The target is the ATP synthase epsilon chain from Mycoplasmatota, or possibly one domain of it: MKTINLVITTPIKEVYNGQVEIVTLKTANGFIGLQANHAPFFSNIEPGKLEINSEKSKNYEKYLVGSGLIYCNGSEINILTDDILLYDEIDIERAKKDRELALELLKQGNRIGPDMAKVELKLKKAISKIDAYNEIHK

The starting design was an 88-residue minibinder: GELKRELKLMRIMGRYFKRRLKKLKRYKKRMEKKGFKLDKAKKRVERLEKFREDYIKEAQKVIKEMRKTDPDARKVSDQDVKDILEDR

The predicted pose of the binder on its target:
Amino acid sequence: MKTINLVITTPIKEVYNGQVEIVTLKTANGFIGLQANHAPFFSNIEPGKLEINSEKSKNYEKYLVGSGLIYCNGSEINILTDDILLYDEIDIERAKKDRELALELLKQGNRIGPDMAKVELKLKKAISKIDAYNEIHK
Amino acid sequence: GELKRELKLMRIMGRYFKRRLKKLKRYKKRMEKKGFKLDKAKKRVERLEKFREDYIKEAQKVIKEMRKTDPDARKVSDQDVKDILEDR
């Protein structure tokens, strides 16, 4: 019954602002659940599922996030993400194309430089979209 | 250890903030040159700057907690955290 204020934004808009019981998401250190009175916390966000509350709650929501940042001060959870979708918004054909392009670029391996980290991130984002799509469509 | 990992994460996040702010400010500047309304462009910049400011404060609290158990964390000042996250 304890709640905490959750704010989710992209650089261009606020996507969510409300009281929640728990937020579950993937970080560099694994999946984590954040609730009221959590100790001060900050991290990156890995591409993957973000759940608000639980499936049994009437206020359950499920999103797919790309990359981002999170911090929590015990009374508020703040998330900044560059890519957030409802599972119903996934463009599976685009995600498959993105995966194939990223895999092809990684195979070429000859392009040395910072762009390989970007290609790897794009691959992770594409795989997460395909997995989420398959979760709700079989 | 854990301090090294947190500092590495902070450097990554600092570059993220700098890159995103640069893109938003460039967008805002283009809107100004074309004479378009700036309300949304200004809010986008302000929102990201506010987020970074609050993110710095929380990172400072985490480092403060680490100082209790890690002598090397005592060498990382609140200003060091701010400098890293602002990519100075």

The site lay mostly on the target's strands, which offered the hydrophobic and aromatic side chains of Phe42, Leu69, Tyr71 and Leu80. Target loops added Pro11, Ile12, Pro40 and the acidic Asp82. Nothing here was measured; all structures and binding effects are computational predictions.

## Trial 1: Phe51→Trp

Binder Phe51, in helix 2, had no assignable contacts, because the starting design could not be placed reliably on the target. Here's my read on Phe51→Trp: probably a loss in predicted affinity. The larger ring left the placement just as uncertain, so contacts could not explain the result. The start remained the baseline.

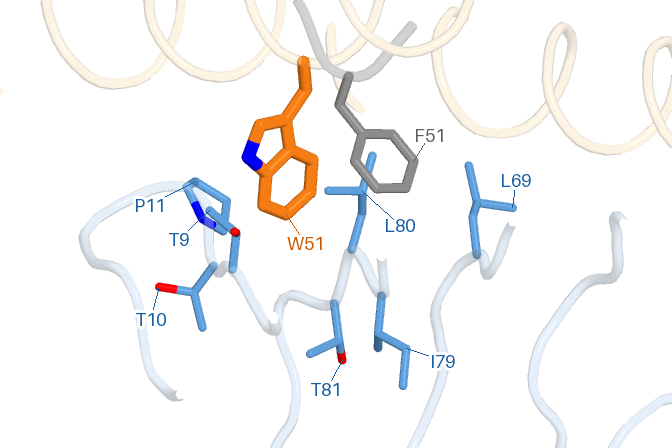
Phe51→Trp near target Leu69, Ile79 and Leu80, with the old side chain gray, the new one orange and target residues blue. Here and below, any dashes link polar atoms that lie close in one sampled model; only those that persist from model to model count as bonds in the text.

## Trial 2: Met10→Trp, Asp54→Trp, Tyr55→Met, Ala59→Phe

These changes spanned binder helices 1 and 2, again with no known contacts to start from. Following them, the complex showed impaired predicted binding. The binder still had no dependable position, and no single change could be blamed. All were dropped.

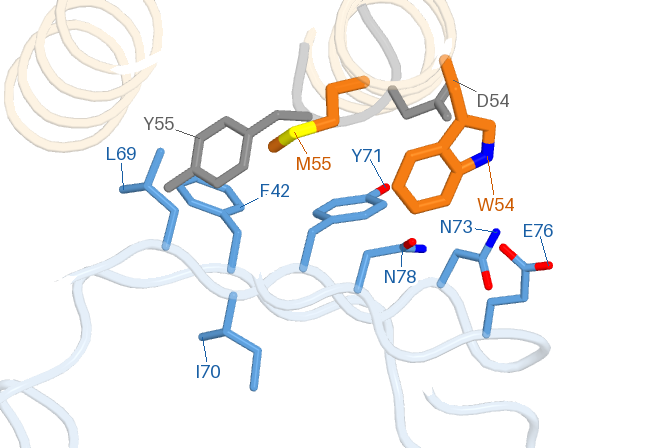
Tyr55→Met and Asp54→Trp near target Phe42, Leu69 and Tyr71.

## Trial 3: Phe51→Tyr

This change added a hydroxyl to the binder's still unplaced Phe51 ring. With tyrosine introduced, the predicted affinity fell. No trustworthy pose emerged to show why, and phenylalanine stayed.

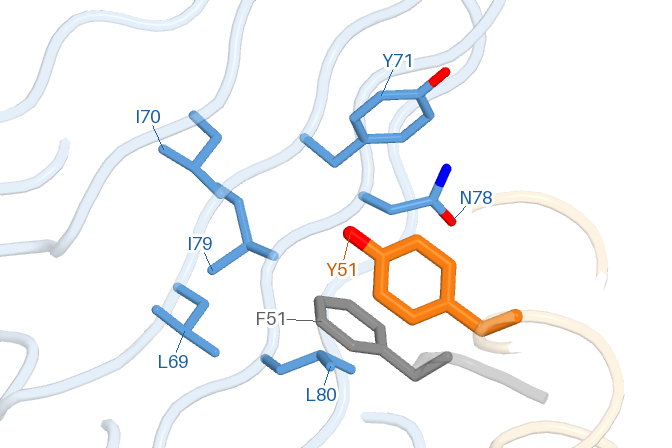
Phe51→Tyr near target Leu69, Tyr71, Asn78 and Leu80.

## Trial 4: Phe17→Met

Binder Phe17, in helix 1, likewise had no defined partners. My read on Phe17→Met: probably a large gain in predicted affinity. The binder now settled on the target, with Met17 against target Leu69. A flexible hydrophobic chain may have fitted where a rigid ring, among these particular neighbors, did not. This became the baseline.

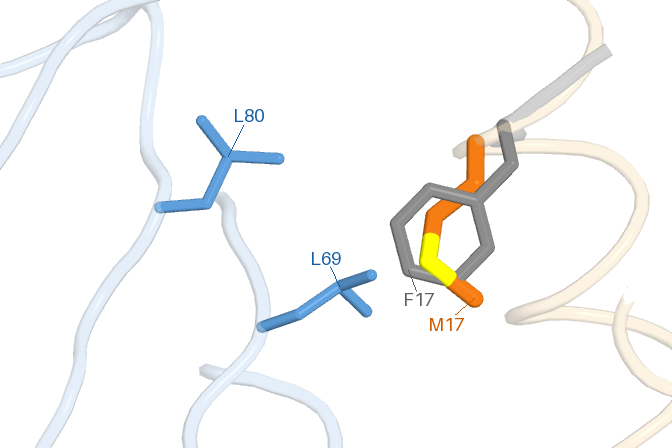
Phe17→Met near target Leu69 and Leu80.

## Trial 5: Tyr55→Gln

Binder Tyr55, in helix 2, lay against target Phe42, Leu69, Ile70 and Tyr71 and hydrogen-bonded to the backbone of target Ser43. Following the change to glutamine, modelled binding was severely impaired. The binder lost its defined pose, plausibly because a polar amide suited this hydrophobic patch poorly. The baseline stood.

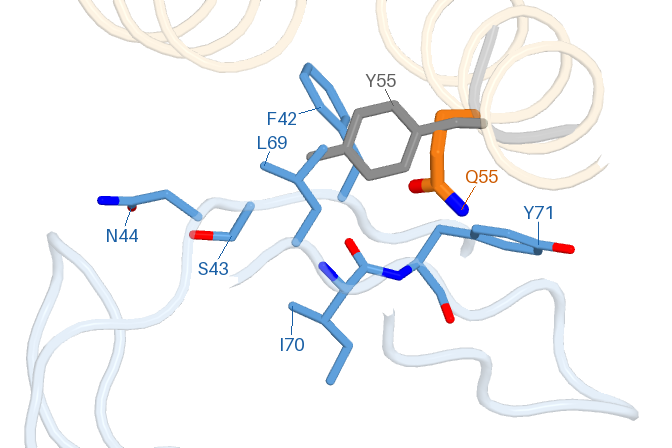
Tyr55→Gln, laid onto the baseline's pose, near target Phe42, Ser43, Leu69 and Tyr71.

## Trial 6: Glu6→Phe, Arg44→Ile, Lys61→Ile, Val62→Tyr

Binder Glu6 only grazed target Phe42, while Arg44 touched target Ile12 and hydrogen-bonded to its backbone. Binder Lys61 and Val62 both met target Pro40, and Val62 also reached target Phe42. With all four changes introduced, the predicted affinity fell sharply. No reliable pose remained, and the set was discarded. A lost hydrogen bond or crowding at position 62 could have contributed, but neither was isolated.

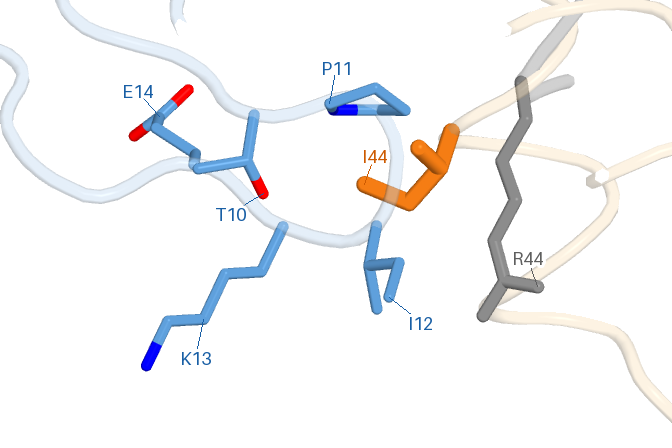
Arg44→Ile near target Pro11, Ile12 and Lys13.

## Trial 7: Phe51→Met

In the baseline, binder Phe51 sat among target Leu69, Tyr71, Asn78, Ile79 and Leu80. Here's my read on methionine there: probably a large loss in computed affinity. The placement became uncertain, and the change was set aside. With methionine already at binder position 17, removing this ring may have left too little bulk over the target's leucines.

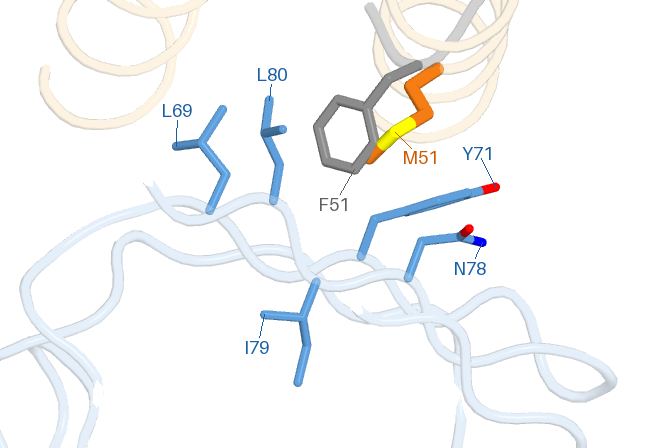
Phe51→Met near target Leu69, Tyr71 and Leu80.

## Trial 8: Met10→Ile

Binder Met10, in helix 1, rested on target Phe42. Following Met10→Ile, the complex showed weaker predicted binding. Isoleucine still reached that ring, but binder Leu9 lost target Ala28, and binder Glu58 lost target Cys72. The β-branched side chain may have nudged how the helices sat. Methionine stayed.

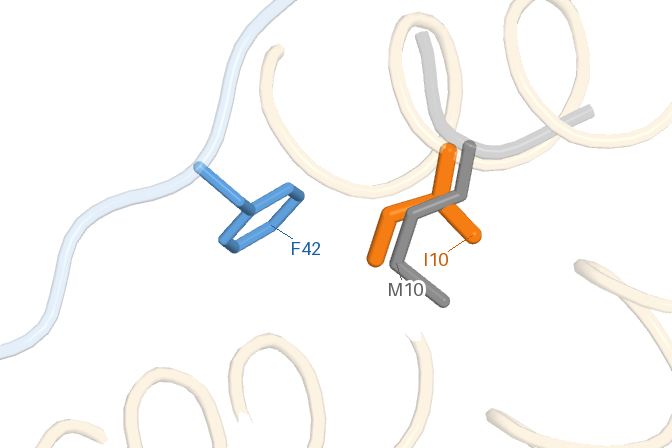
Met10→Ile beside target Phe42.

## Trial 9: Leu9→Val, Arg44→Ser, Glu58→Val, Ala59→Tyr

Binder Leu9, Arg44 and Ala59 contacted target Ala28, Ile12 and Phe42 respectively, and binder Glu58 lay along target Tyr71, Cys72 and Asn73. With these changes introduced, the predicted affinity held about steady. The pose differed, however: Val9 and Ser44 had no consistent partners, Val58 met target Leu69 and Tyr71, and Tyr59 met target Leu69. New hydrophobic packing perhaps offset the losses. The baseline was kept.

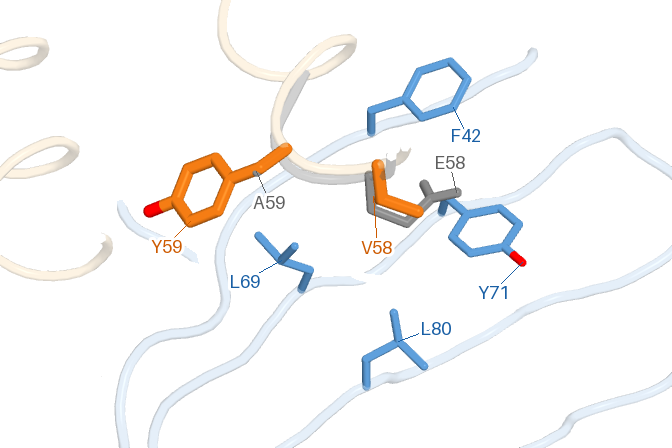
Glu58→Val and Ala59→Tyr near target Phe42, Leu69 and Tyr71, with the old binder laid onto the new pose.

## Trial 10: Tyr55→Val

Binder Tyr55 still spanned the target patch from Phe42 to Tyr71 and bonded to the target's Ser43 backbone. I read Tyr55→Val as a probable gain in predicted affinity. Valine touched only target Tyr71, and binder Leu9 and Leu48 lost their packing against target Ala28 and Leu80. The thinner contacts did not explain the gain, but comparison with glutamine suggested that nonpolar character mattered more than the hydrogen bond. Val55 was carried forward.

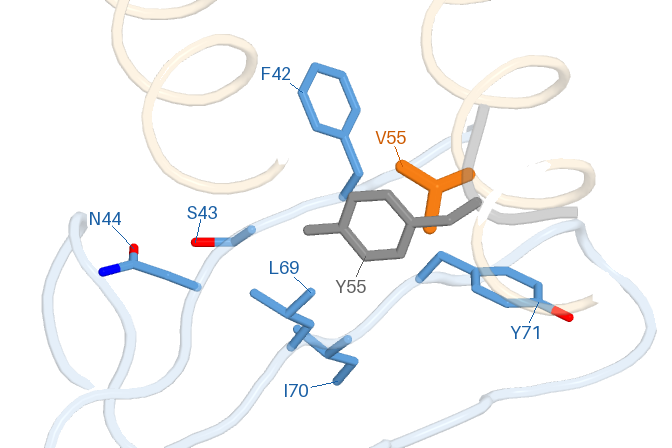
Tyr55→Val near target Phe42, Leu69 and Tyr71.

## Trial 11: Asp54→Tyr

Binder Asp54, in helix 2, leaned on target Tyr71 and hydrogen-bonded to it. Following the swap to tyrosine, computed binding was far weaker. The model no longer placed the binder reliably, possibly because there was no room for another ring beside target Tyr71. Aspartate stayed.

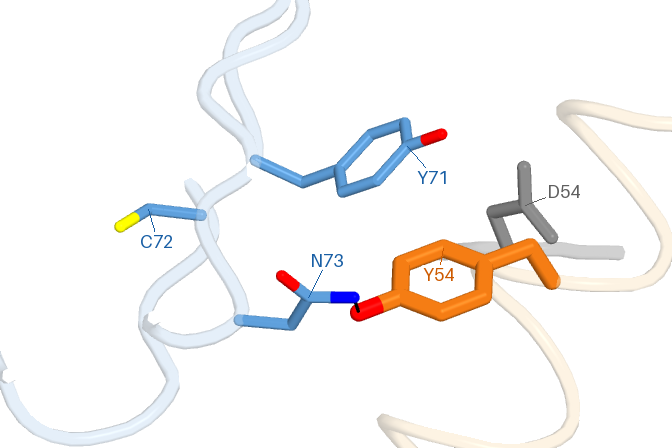
Asp54→Tyr near target Tyr71, Cys72 and Asn73.

## Trial 12: Arg20→Leu

Binder Arg20, in helix 1, touched target Pro11 and Asp82. With leucine introduced, the predicted affinity rose substantially. Leu20 kept both partners and added target Leu80, while binder Tyr16 gained packing and hydrogen bonds with target Ser67. Better hydrophobic coverage probably helped outweigh the losses, which included binder Met10's contact with target Phe42 and binder Asp54's hydrogen bond to target Tyr71. This became the baseline.

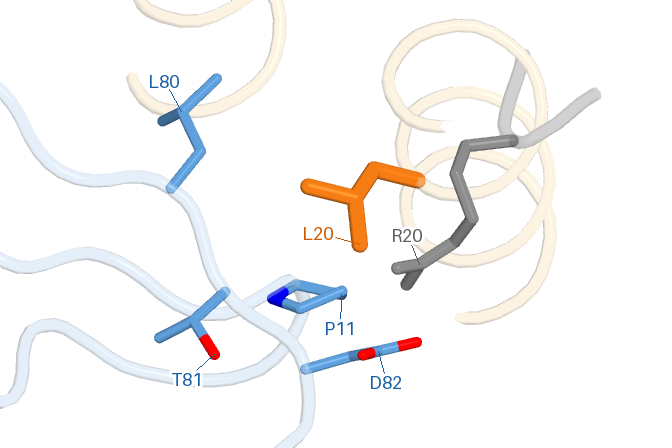
Arg20→Leu near target Pro11, Leu80 and Asp82.

## Trial 13: Tyr16→Glu

Binder Tyr16, in helix 1, hydrogen-bonded to target Ser67 and Asp82 and lay against target Ser67, Gly68, Leu69 and Thr81. My read on Tyr16→Glu: probably no real difference in predicted affinity. Glutamate kept only the Leu69 packing and put a negative charge near target Asp82, while binder Met13 gained target Asn44. The tyrosine's hydrogen bonds were apparently dispensable, though the change was not adopted here.

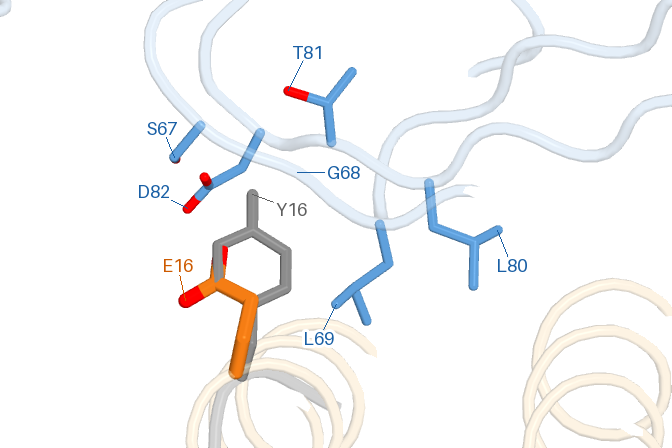
Tyr16→Glu near target Ser67, Leu69 and Asp82.

## Trial 14: Arg47→Leu

Binder Arg47, in helix 2, touched target Val7 and hydrogen-bonded to target Asn78. Following Arg47→Leu, the complex showed impaired modelled binding. Leucine merely brushed target Thr9. Binder Arg44 gained hydrogen bonds to the target backbone, but binder Tyr16 and Lys23 lost contacts. The position likely needed arginine's reach and polar tip, and Arg47 stayed.

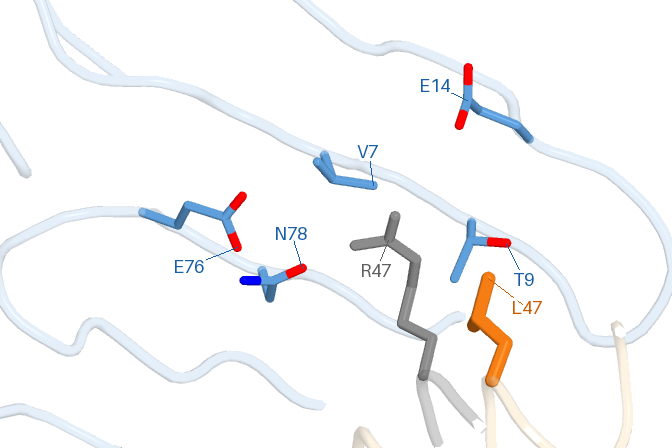
Arg47→Leu near target Val7, Thr9, Glu76 and Asn78.

## Trial 15: Tyr16→Glu, Met17→Phe, Leu48→Ala, Phe51→Met

Binder Tyr16 bonded to target Ser67 and Asp82, Met17 touched target Leu69, and Leu48 skimmed target Leu80. Binder Phe51 covered target Leu69, Ile70, Tyr71, Asn78 and Leu80. With all four changes introduced, the predicted affinity rose, giving a new baseline.

Glu16 hydrogen-bonded to the backbone of target Gly68, despite sitting near target Asp82. Phe17 met target Leu69 and Leu80, and Met51 kept the old ring's partners except Leu80, which binder Ala48 and Leu24 now contacted. Phe17 and Met51 had each fared poorly in other company, so one ring and one flexible chain may have fitted better than two of either. That pairing was never isolated from the other changes.

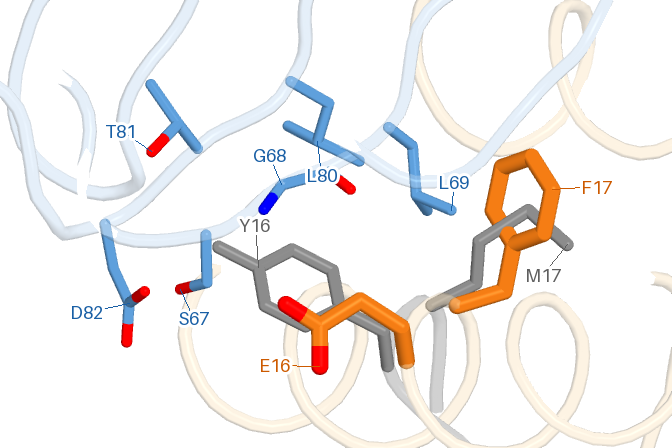
Tyr16→Glu and Met17→Phe near target Gly68, Leu69, Leu80 and Asp82.

## Trial 16: Ala59→Val

Binder Ala59, in helix 2, sat against target Phe42. Here's my read on Ala59→Val: probably no real difference in computed affinity. Valine kept that contact, binder Glu58 gained target Tyr71, binder Met13 lost target Asn44, and binder Glu16 was no longer close to target Asp82. These shifts may have cancelled out, and alanine stayed.

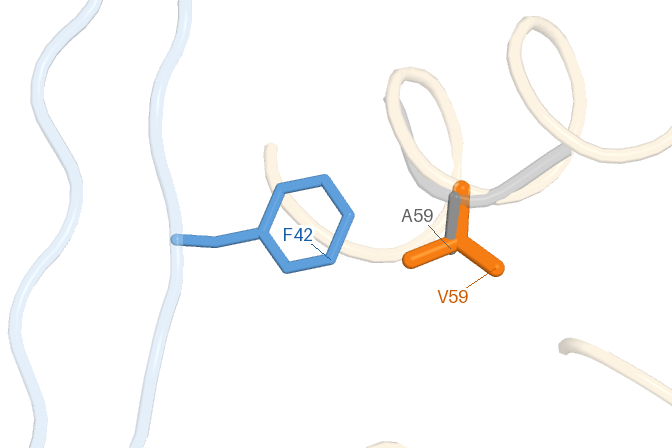
Ala59→Val beside target Phe42.

The best design overall came from trial 15 and was predicted to bind far better than the start: GELKRELKLMRIMGREFKRLLKKLKRYKKRMEKKGFKLDKAKKRVERAEKMREDVIKEAQKVIKEMRKTDPDARKVSDQDVKDILEDR

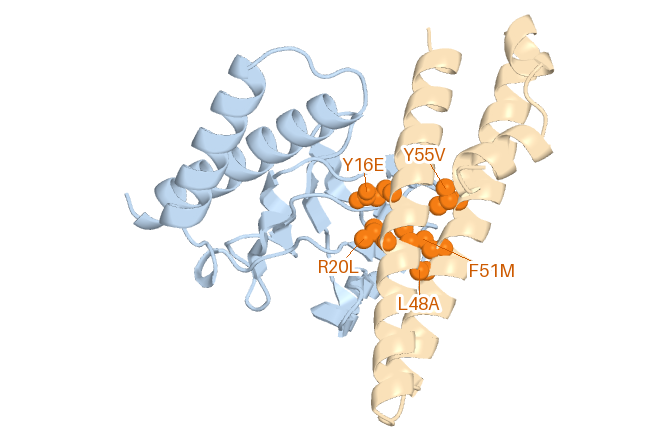
The final complex, with the target pale blue, the binder pale orange and side chains that differ from the start as orange spheres.

For this target, the predictions favored a closely fitted hydrophobic face across two helices. Binder Met13, Phe17, Leu20, Leu24, Ala48 and Met51 covered the target's Leu69 and Leu80 region, with positions 17 and 51 apparently best as one phenylalanine and one methionine. Compact nonpolar side chains at binder positions 55, 59 and 62 met target Phe42, and Val55 also reached target Tyr71.

Long basic side chains held the edges of the modelled interface. Binder Arg19 and Lys23 formed salt bridges with target Asp82, binder Arg47 engaged target Glu76 and Asn78, and binder Arg44 bonded to the backbone of target Pro11 and Ile12. Binder position 16 accepted either tyrosine or glutamate.

On the binder, the predictions argued against glutamine at 55, tyrosine at 54, isoleucine at 10, leucine at 47 and, at least in the starting background, rings larger than phenylalanine at 51. Added hydrophobicity seemed to pay only where the side chain fitted both the target and its own neighbors.